Mutations in a minibinder against an agamid C-type lectin domain

The target is a C-type lectin domain-containing protein from Agamidae, possibly a single domain of it.

Target sequence: MEDEEGYMALKIRPREQNILNPQNQNAECRLCPVNWLLHKNKCYWISKEKQTWHKSLEDCREKHTQMLVIQSPEEKSFMWEMISEGQKLPWLGLRTTSSGRKWSWIDGSPVNDTTLQSLGPPESNSCGMLKNNQITSQACAALAEWICETEALLL

Starting binder, 76 residues: QFFTEEERRLIRRLPRLIRRLSRLVRRSNDEEDRRMFRRIVAKFEKFLREGASSLRFEMLIQAVEEQIEEIERRQQ

The predicted pose of the binder on its target:
């Protein structure tokens, strides 16, 4: 039975990790903060509240984390699967530059062509969100949920 | 490396917890317990050397506490 008061270590046990990967003699435990979702080597927190993009960014930074930067189509699909039941359309760490001429991830990662097509042409004060398994644009001043990410603690 | 007051508070908790874990690991016949202990110590040393956020120190504290509970359960 899942422990909802759960310490992150209760969700992921070191010996279970070793069993799942028996060929890796240096197999590590992957740990997330309590109530965060673990997927591969990342931890995700999904807000229950709505805020503007900028306040959402600040919240992630105050948690010592980063607003989600999607690094693969698999990560996008995983996240959509996790949020679709709640009908959330969360902010991602993606915005137009101050000139309004270019889309940019907050960590400087490149924005690939597929993502650019779903976003459409960049406009001033536009931010990225996840909707229907696509990365779409919305005015940054709109209210939406948001997703923070951090690296899992590898032990 | 310079740490904030919040980080220093968490850093001060870790040596006590690590000493407690060390005693349990020395009594353990499970080599995986010793391997995990070495990884915990290495991670703490890395955090001190390179810096880490309060979140990282909290996650490490939680990992140490969980390992202590796991070993204590097996020894009782």

Every structure here is computed, and each gain, loss or neutral effect is likewise an estimate rather than a measurement.

1. The first mutation is I to R at position 68, in the binder's third helix, where the isoleucine has no stable contact with the target. The variant is superior by the score and becomes the running best. The arginine makes no lasting contact either, so the interface does not explain the gain.

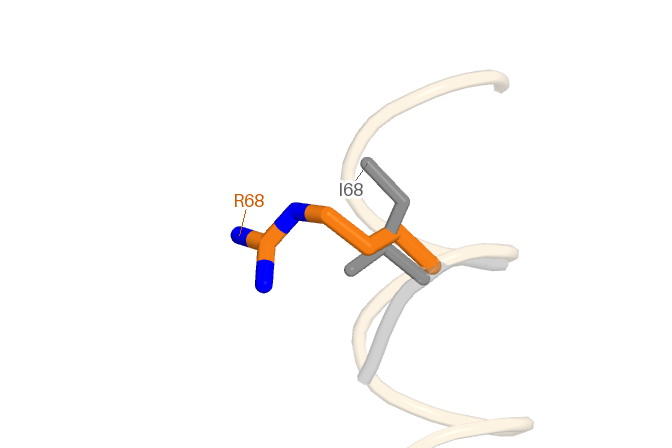
I to R at position 68, with no target residue near enough to draw; close-ups show the old side chain gray, the new one orange and target residues blue. Throughout, dashed lines are the polar contacts of just the one model drawn; some don't hold up in repeat predictions, and the text doesn't count them.

2. Further along that helix, R to D at position 74 replaces an arginine lying near the like charge of target R15. This is expected to hurt, and R74 stays. The aspartate forms a salt bridge with target R13, while binder R39 loses its packing against target N26. An attractive charge pair is evidently not enough, and the contacts leave the cause unclear.

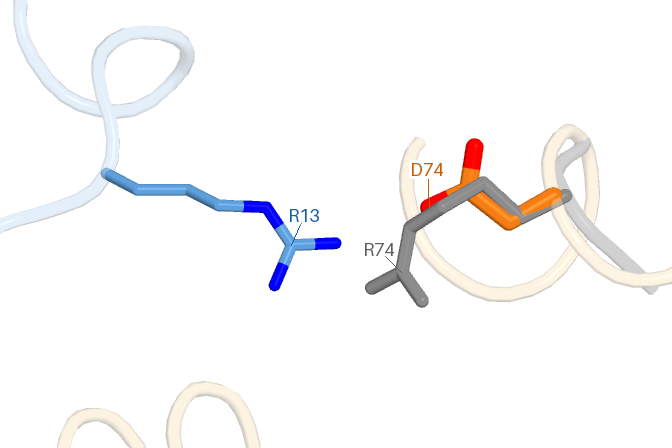
R to D at position 74 beside target R13, with the old binder laid onto the new pose.

3. Four mutations arrive together in the second helix: M to Y at position 36, R to N at 39, I to L at 40 and K to I at 43. All four original residues pack against target L155. M36 also touches target C29, R39 touches N26 and A27, and K43 touches L153. R39 hydrogen-bonds to the target backbone at Q25 and L155, and K43 at L154. The variant is far inferior by the score and is dropped. It cannot be placed reliably on the target, probably because the whole surface around L155 changes at once, though no single mutation can be blamed.

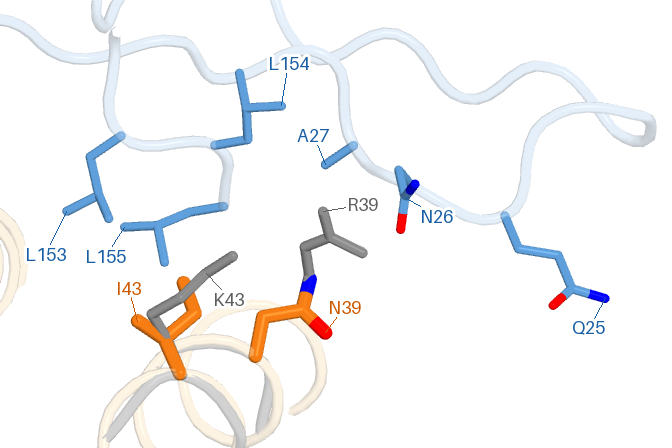
R to N at 39 and K to I at 43, laid onto the earlier pose near target Q25 to A27 and L153 to L155.

4. R to Q at position 56 alters a third-helix residue that hydrogen-bonds to the backbone of target E151 and packs against target L153. The prediction is that it hurts, so the arginine is retained. Glutamine keeps neither contact. Binder R39 gains a backbone hydrogen bond to target A27, but binder S53 leaves target H64, and other peripheral contacts go too. Glutamine is probably too short to lie along the leucine and still reach the backbone.

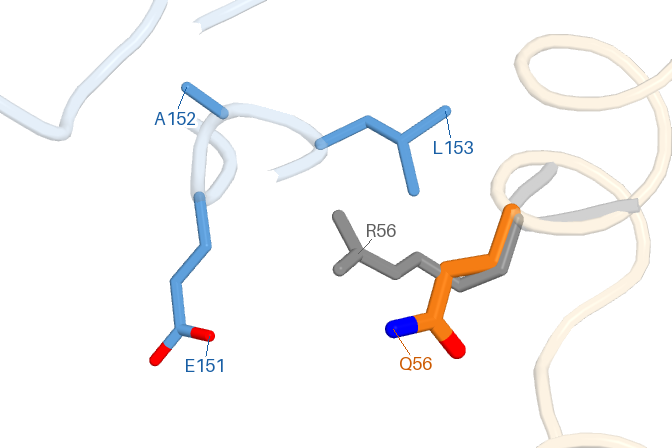
R to Q at position 56, with target E151, A152 and L153.

5. Next is M to A at position 36, where the methionine rests against target C29 and L155. By the score this is far inferior, and it is discarded. Alanine has no persistent contact, the binder shifts, and its I40 comes away from L155 as well. The long nonpolar side chain seems both to cover the leucine and to hold its neighbor in place.

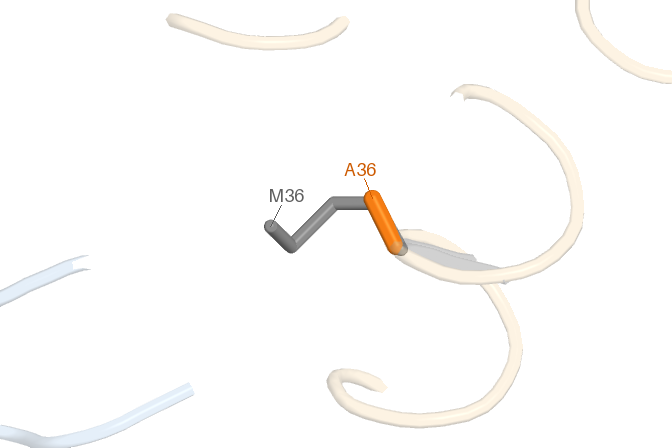
M to A at position 36, with the old binder laid onto the new pose and no target residue in range.

6. E to M at position 66 changes a third-helix glutamate that packs against target A9. The mutation is expected to help, and it joins R68 in the running best. Methionine packs against target I12 and P14, nonpolar partners that plausibly suit it better than they would a carboxylate. Elsewhere, binder R39 leaves target N26, and target R15 loses both its salt bridge with binder D30 and its unfavorable closeness to binder R74.

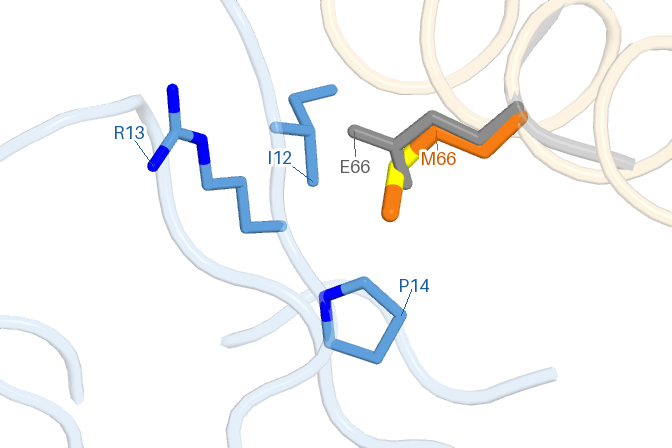
E to M at position 66 near target I12, R13 and P14, with the old binder laid onto the new pose.

7. This variant combines R to D at position 38, S to N at 53, M to L at 59 and E to K at 72. R38 and E72 have no regular target partner. S53, in the loop before the third helix, packs against target H64, and M59 lies against target C32, P33 and L153. The combination is superior by the score, and all four mutations pass into the running best. The binder settles into a shifted pose, with N53 still on H64 and L59 adding target L31 to the methionine's partners, while D38 and K72 remain out of contact. Leucine may fit this nonpolar patch better, but the gain belongs to the set.

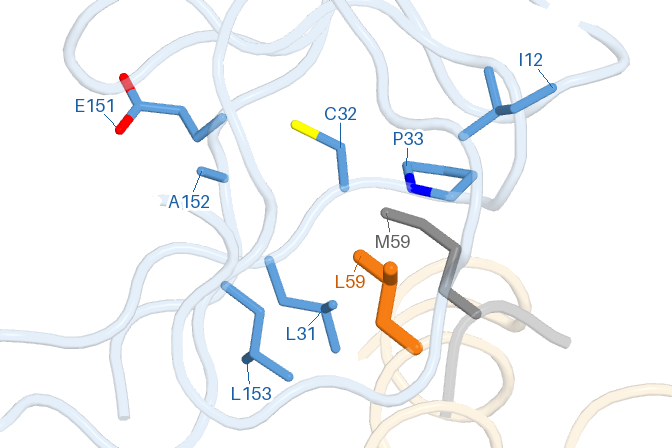
M to L at position 59, with target I12, L31 to P33 and E151 to L153.

8. In the second helix, F to Q at position 47 removes a ring that packs against target L153. It is expected to hurt badly and is not adopted. Glutamine finds no stable partner and the pose moves. Binder M66 picks up target C29, but K43 loses its packing on target L155, R56 on L153 and Q62 on L31. The large hydrophobic ring appears to seat the surrounding side chains as well as itself.

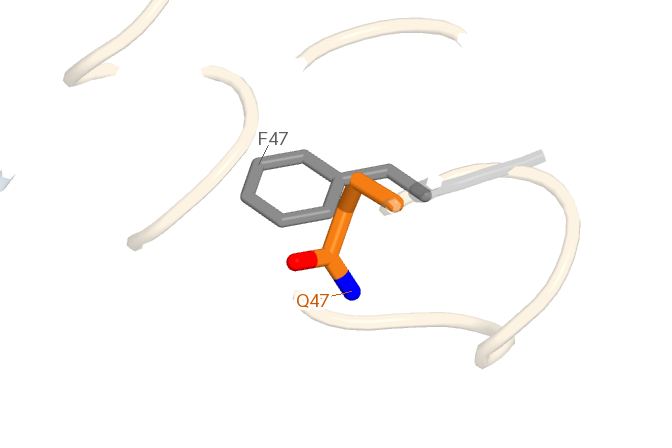
F to Q at position 47, with the old binder laid onto the new pose and no target residue in range.

9. N to E at position 53 replaces the loop residue resting on target H64. The variant comes out far inferior by the score, so N53 remains. Glutamate hydrogen-bonds to H64, but the binder shifts, and its R56 gives up packing on target L153 while gaining a hydrogen bond to target T150. Serine and asparagine both sit against the histidine, so perhaps the longer, charged side chain fits only by displacing more valuable packing.

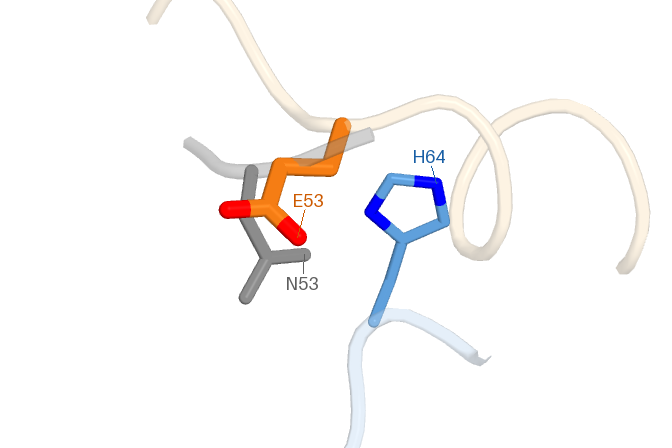
N to E at position 53, with target H64.

10. Here the mutations are E to D at position 32, I to R at 40, F to M at 47 and E to D at 70. E32 grazes target N21, I40 packs against target L155, F47 against target L153, and E70 has no settled contact. Together they are expected to hurt greatly, and none is kept. R40 still lies on L155, but M47 only brushes L153 and neither aspartate engages. In the altered pose, binder N53 and R56 gain hydrogen bonds to the target backbone, while M36 leaves target L155, L59 leaves C32 and Q62 leaves L31. Losing the ring at 47 is a plausible contributor, given variant 8, but is not isolated here.

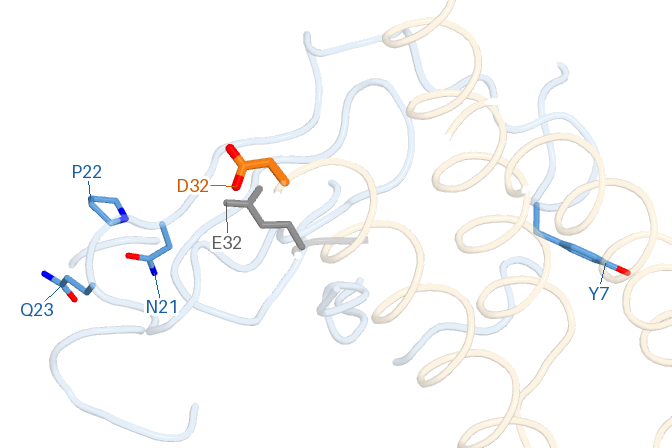
E to D at position 32, with target Y7, N21, P22 and Q23.

11. The variant carries K to R at position 43, S to A at 54, R to K at 56 and L to A at 59. K43 and R56 both pack on target L153 and hydrogen-bond to the nearby backbone, and K43 also touches L155. S54 hydrogen-bonds to target H64, and L59 covers target L31 to P33 and L153. The score rates the result far inferior, and the running best stands. No dependable pose emerges. The alanines remove a hydroxyl and a hydrophobic contact surface, and the basic swaps change reach despite preserving charge, so any of them could contribute.

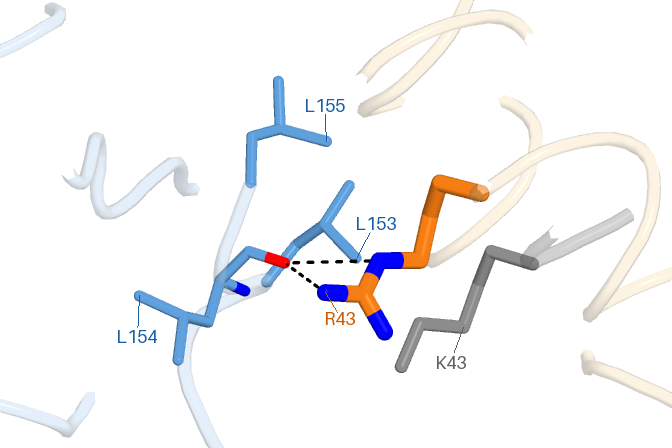
K to R at position 43, with target L153, L154 and L155.

12. E to I at position 70 changes a third-helix residue with no consistent target contact. This is expected to hurt, and the glutamate stays. Isoleucine finds no partner either, yet the binder moves and its L59 and Q62 both lose their packing on target L31. That may account for the decline, though the contacts do not show why the pose changes.

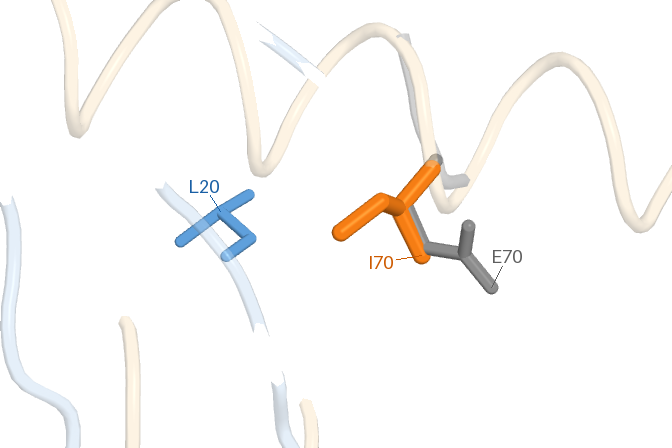
E to I at position 70 near target L20, with the old binder laid onto the new pose.

13. The third helix takes L to E at position 59, Q to N at 62, Q to L at 67 and E to K at 70. L59 packs against target L31 to P33 and L153, while Q62 packs on L31 and hydrogen-bonds to the backbone of C32. Q67 skims target L20, and E70 is free. Far inferior by the score, the variant is set aside. Its placement on the target is uncertain. A carboxylate in the nonpolar site at 59 and a shorter amide at 62 are reasonable suspects, neither tested alone.

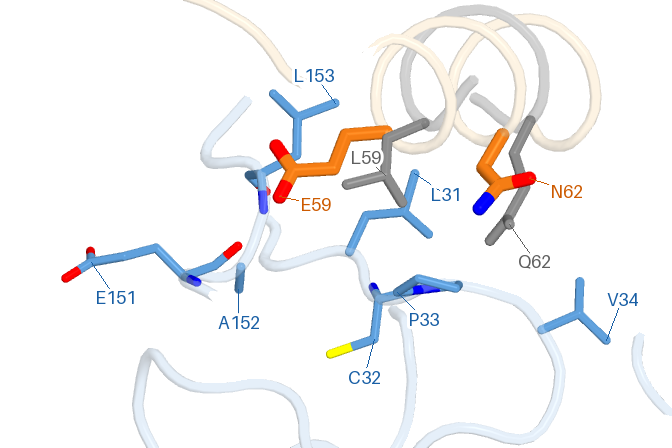
L to E at 59 and Q to N at 62, laid onto the earlier pose near target L31 to V34 and E151 to L153.

14. R to Q at position 35 replaces a second-helix arginine that packs against target Q25. The score is essentially unchanged, and the running best keeps R35. The pose shifts and the glutamine just grazes target P22, suggesting that the Q25 contact contributes little.

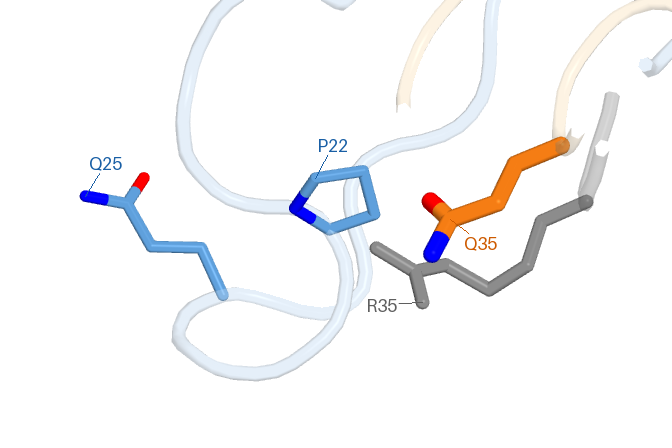
R to Q at position 35, with target P22 and Q25.

15. Q to I at position 62 acts on the glutamine that lies against target L31 and hydrogen-bonds to the backbone of target C32. The mutation is expected to hurt severely and is rejected. Isoleucine makes only a glancing contact with target I19, and as the binder moves, its L59 loses L31 too. Isoleucine cannot supply the side-chain hydrogen bond, which probably helps align this helix.

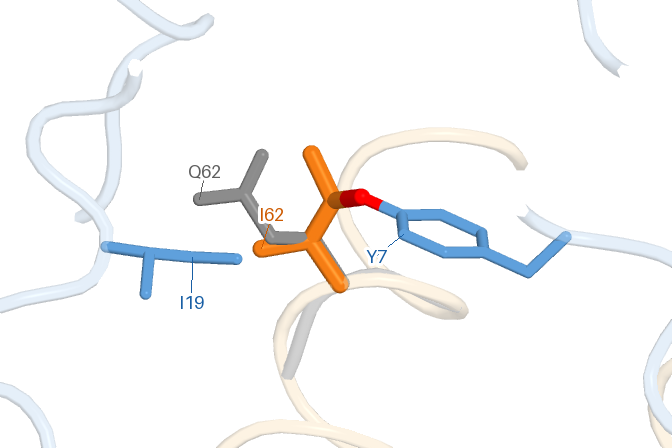
Q to I at position 62 near target Y7 and I19, with the old binder laid onto the new pose.

16. This set comprises E to K at position 32, R to E at 39, R to D at 56 and E to N at 70. E32 lightly touches target N21, R39 packs on target L155, R56 holds target L153 and the E151 backbone, and E70 has no fixed partner. The variant is far inferior by the score and goes no further. It yields no trustworthy pose. Aspartate at 56 would be short and would put negative charge near E151, but the other mutations may share the blame.

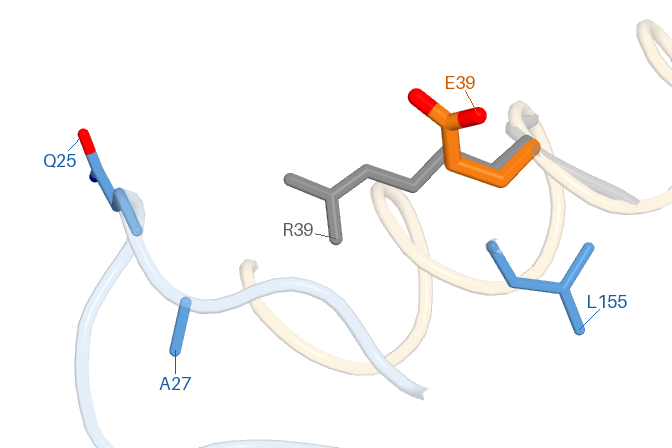
R to E at position 39, laid onto the earlier pose near target Q25, A27 and L155.

17. M to F at position 66 replaces a methionine that, in the current pose, packs against target L20 and L31. It is expected to hurt substantially, so M66 is kept. The ring packs against target L10 and R13 instead, and the binder shifts: its L59 and Q62 leave L31, and Q62 loses its hydrogen bond to the C32 backbone. The site seems to prefer a flexible nonpolar chain to either glutamate's charge or a rigid ring.

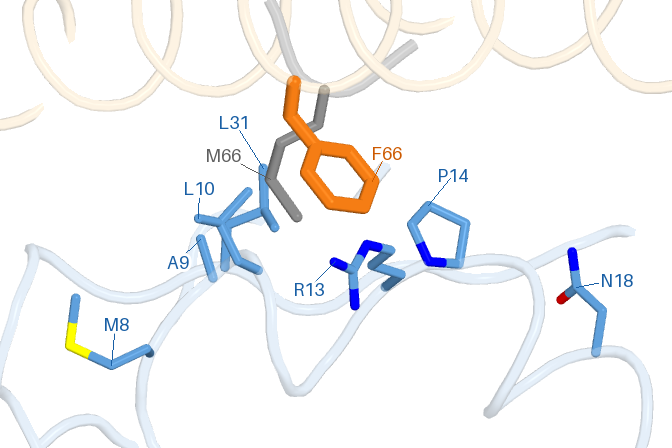
M to F at position 66, with target residues including L10, R13 and L31.

The best design overall is variant 7, which carries D38, N53, L59, M66, R68 and K72. It is far superior to the starting binder by the score, and its interface is predicted with confidence.

Final sequence: QFFTEEERRLIRRLPRLIRRLSRLVRRSNDEEDRRMFDRIVAKFEKFLREGANSLRFELLIQAVEMQREEIKRRQQ

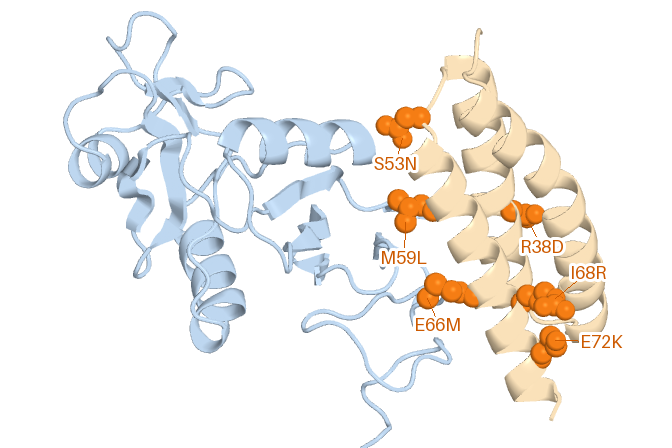
The final complex, with the target pale blue, the binder pale orange and side chains that differ from the start as orange spheres.

The predictions favor a binder that covers target L153 and L155 with its second and third helices. Binder M36, R39, I40 and K43 surround L155, while K43, F47, R56, L59 and L60 surround L153. Single mutations support a long nonpolar chain at 36, a large hydrophobic ring at 47 and an arginine at 56 that both packs and reaches the E151 backbone. K43 plays a similar double role at the L154 backbone, though it is never changed alone.

The other favored patch is target L31 to P33, met by a hydrophobic residue at binder position 59, a glutamine at 62 that hydrogen-bonds to the C32 backbone, and a flexible methionine at 66. Near target H64, the models favor a small neutral polar residue at binder position 53 and retain the hydrogen bond from S54, while position 35 tolerates glutamine. They argue against shortening 36 or 56, making 47 polar, and placing glutamate at 53, isoleucine at 62 or 70, or phenylalanine at 66. A new salt bridge or hydrogen bond is not expected to pay when it costs packing on the target's leucines.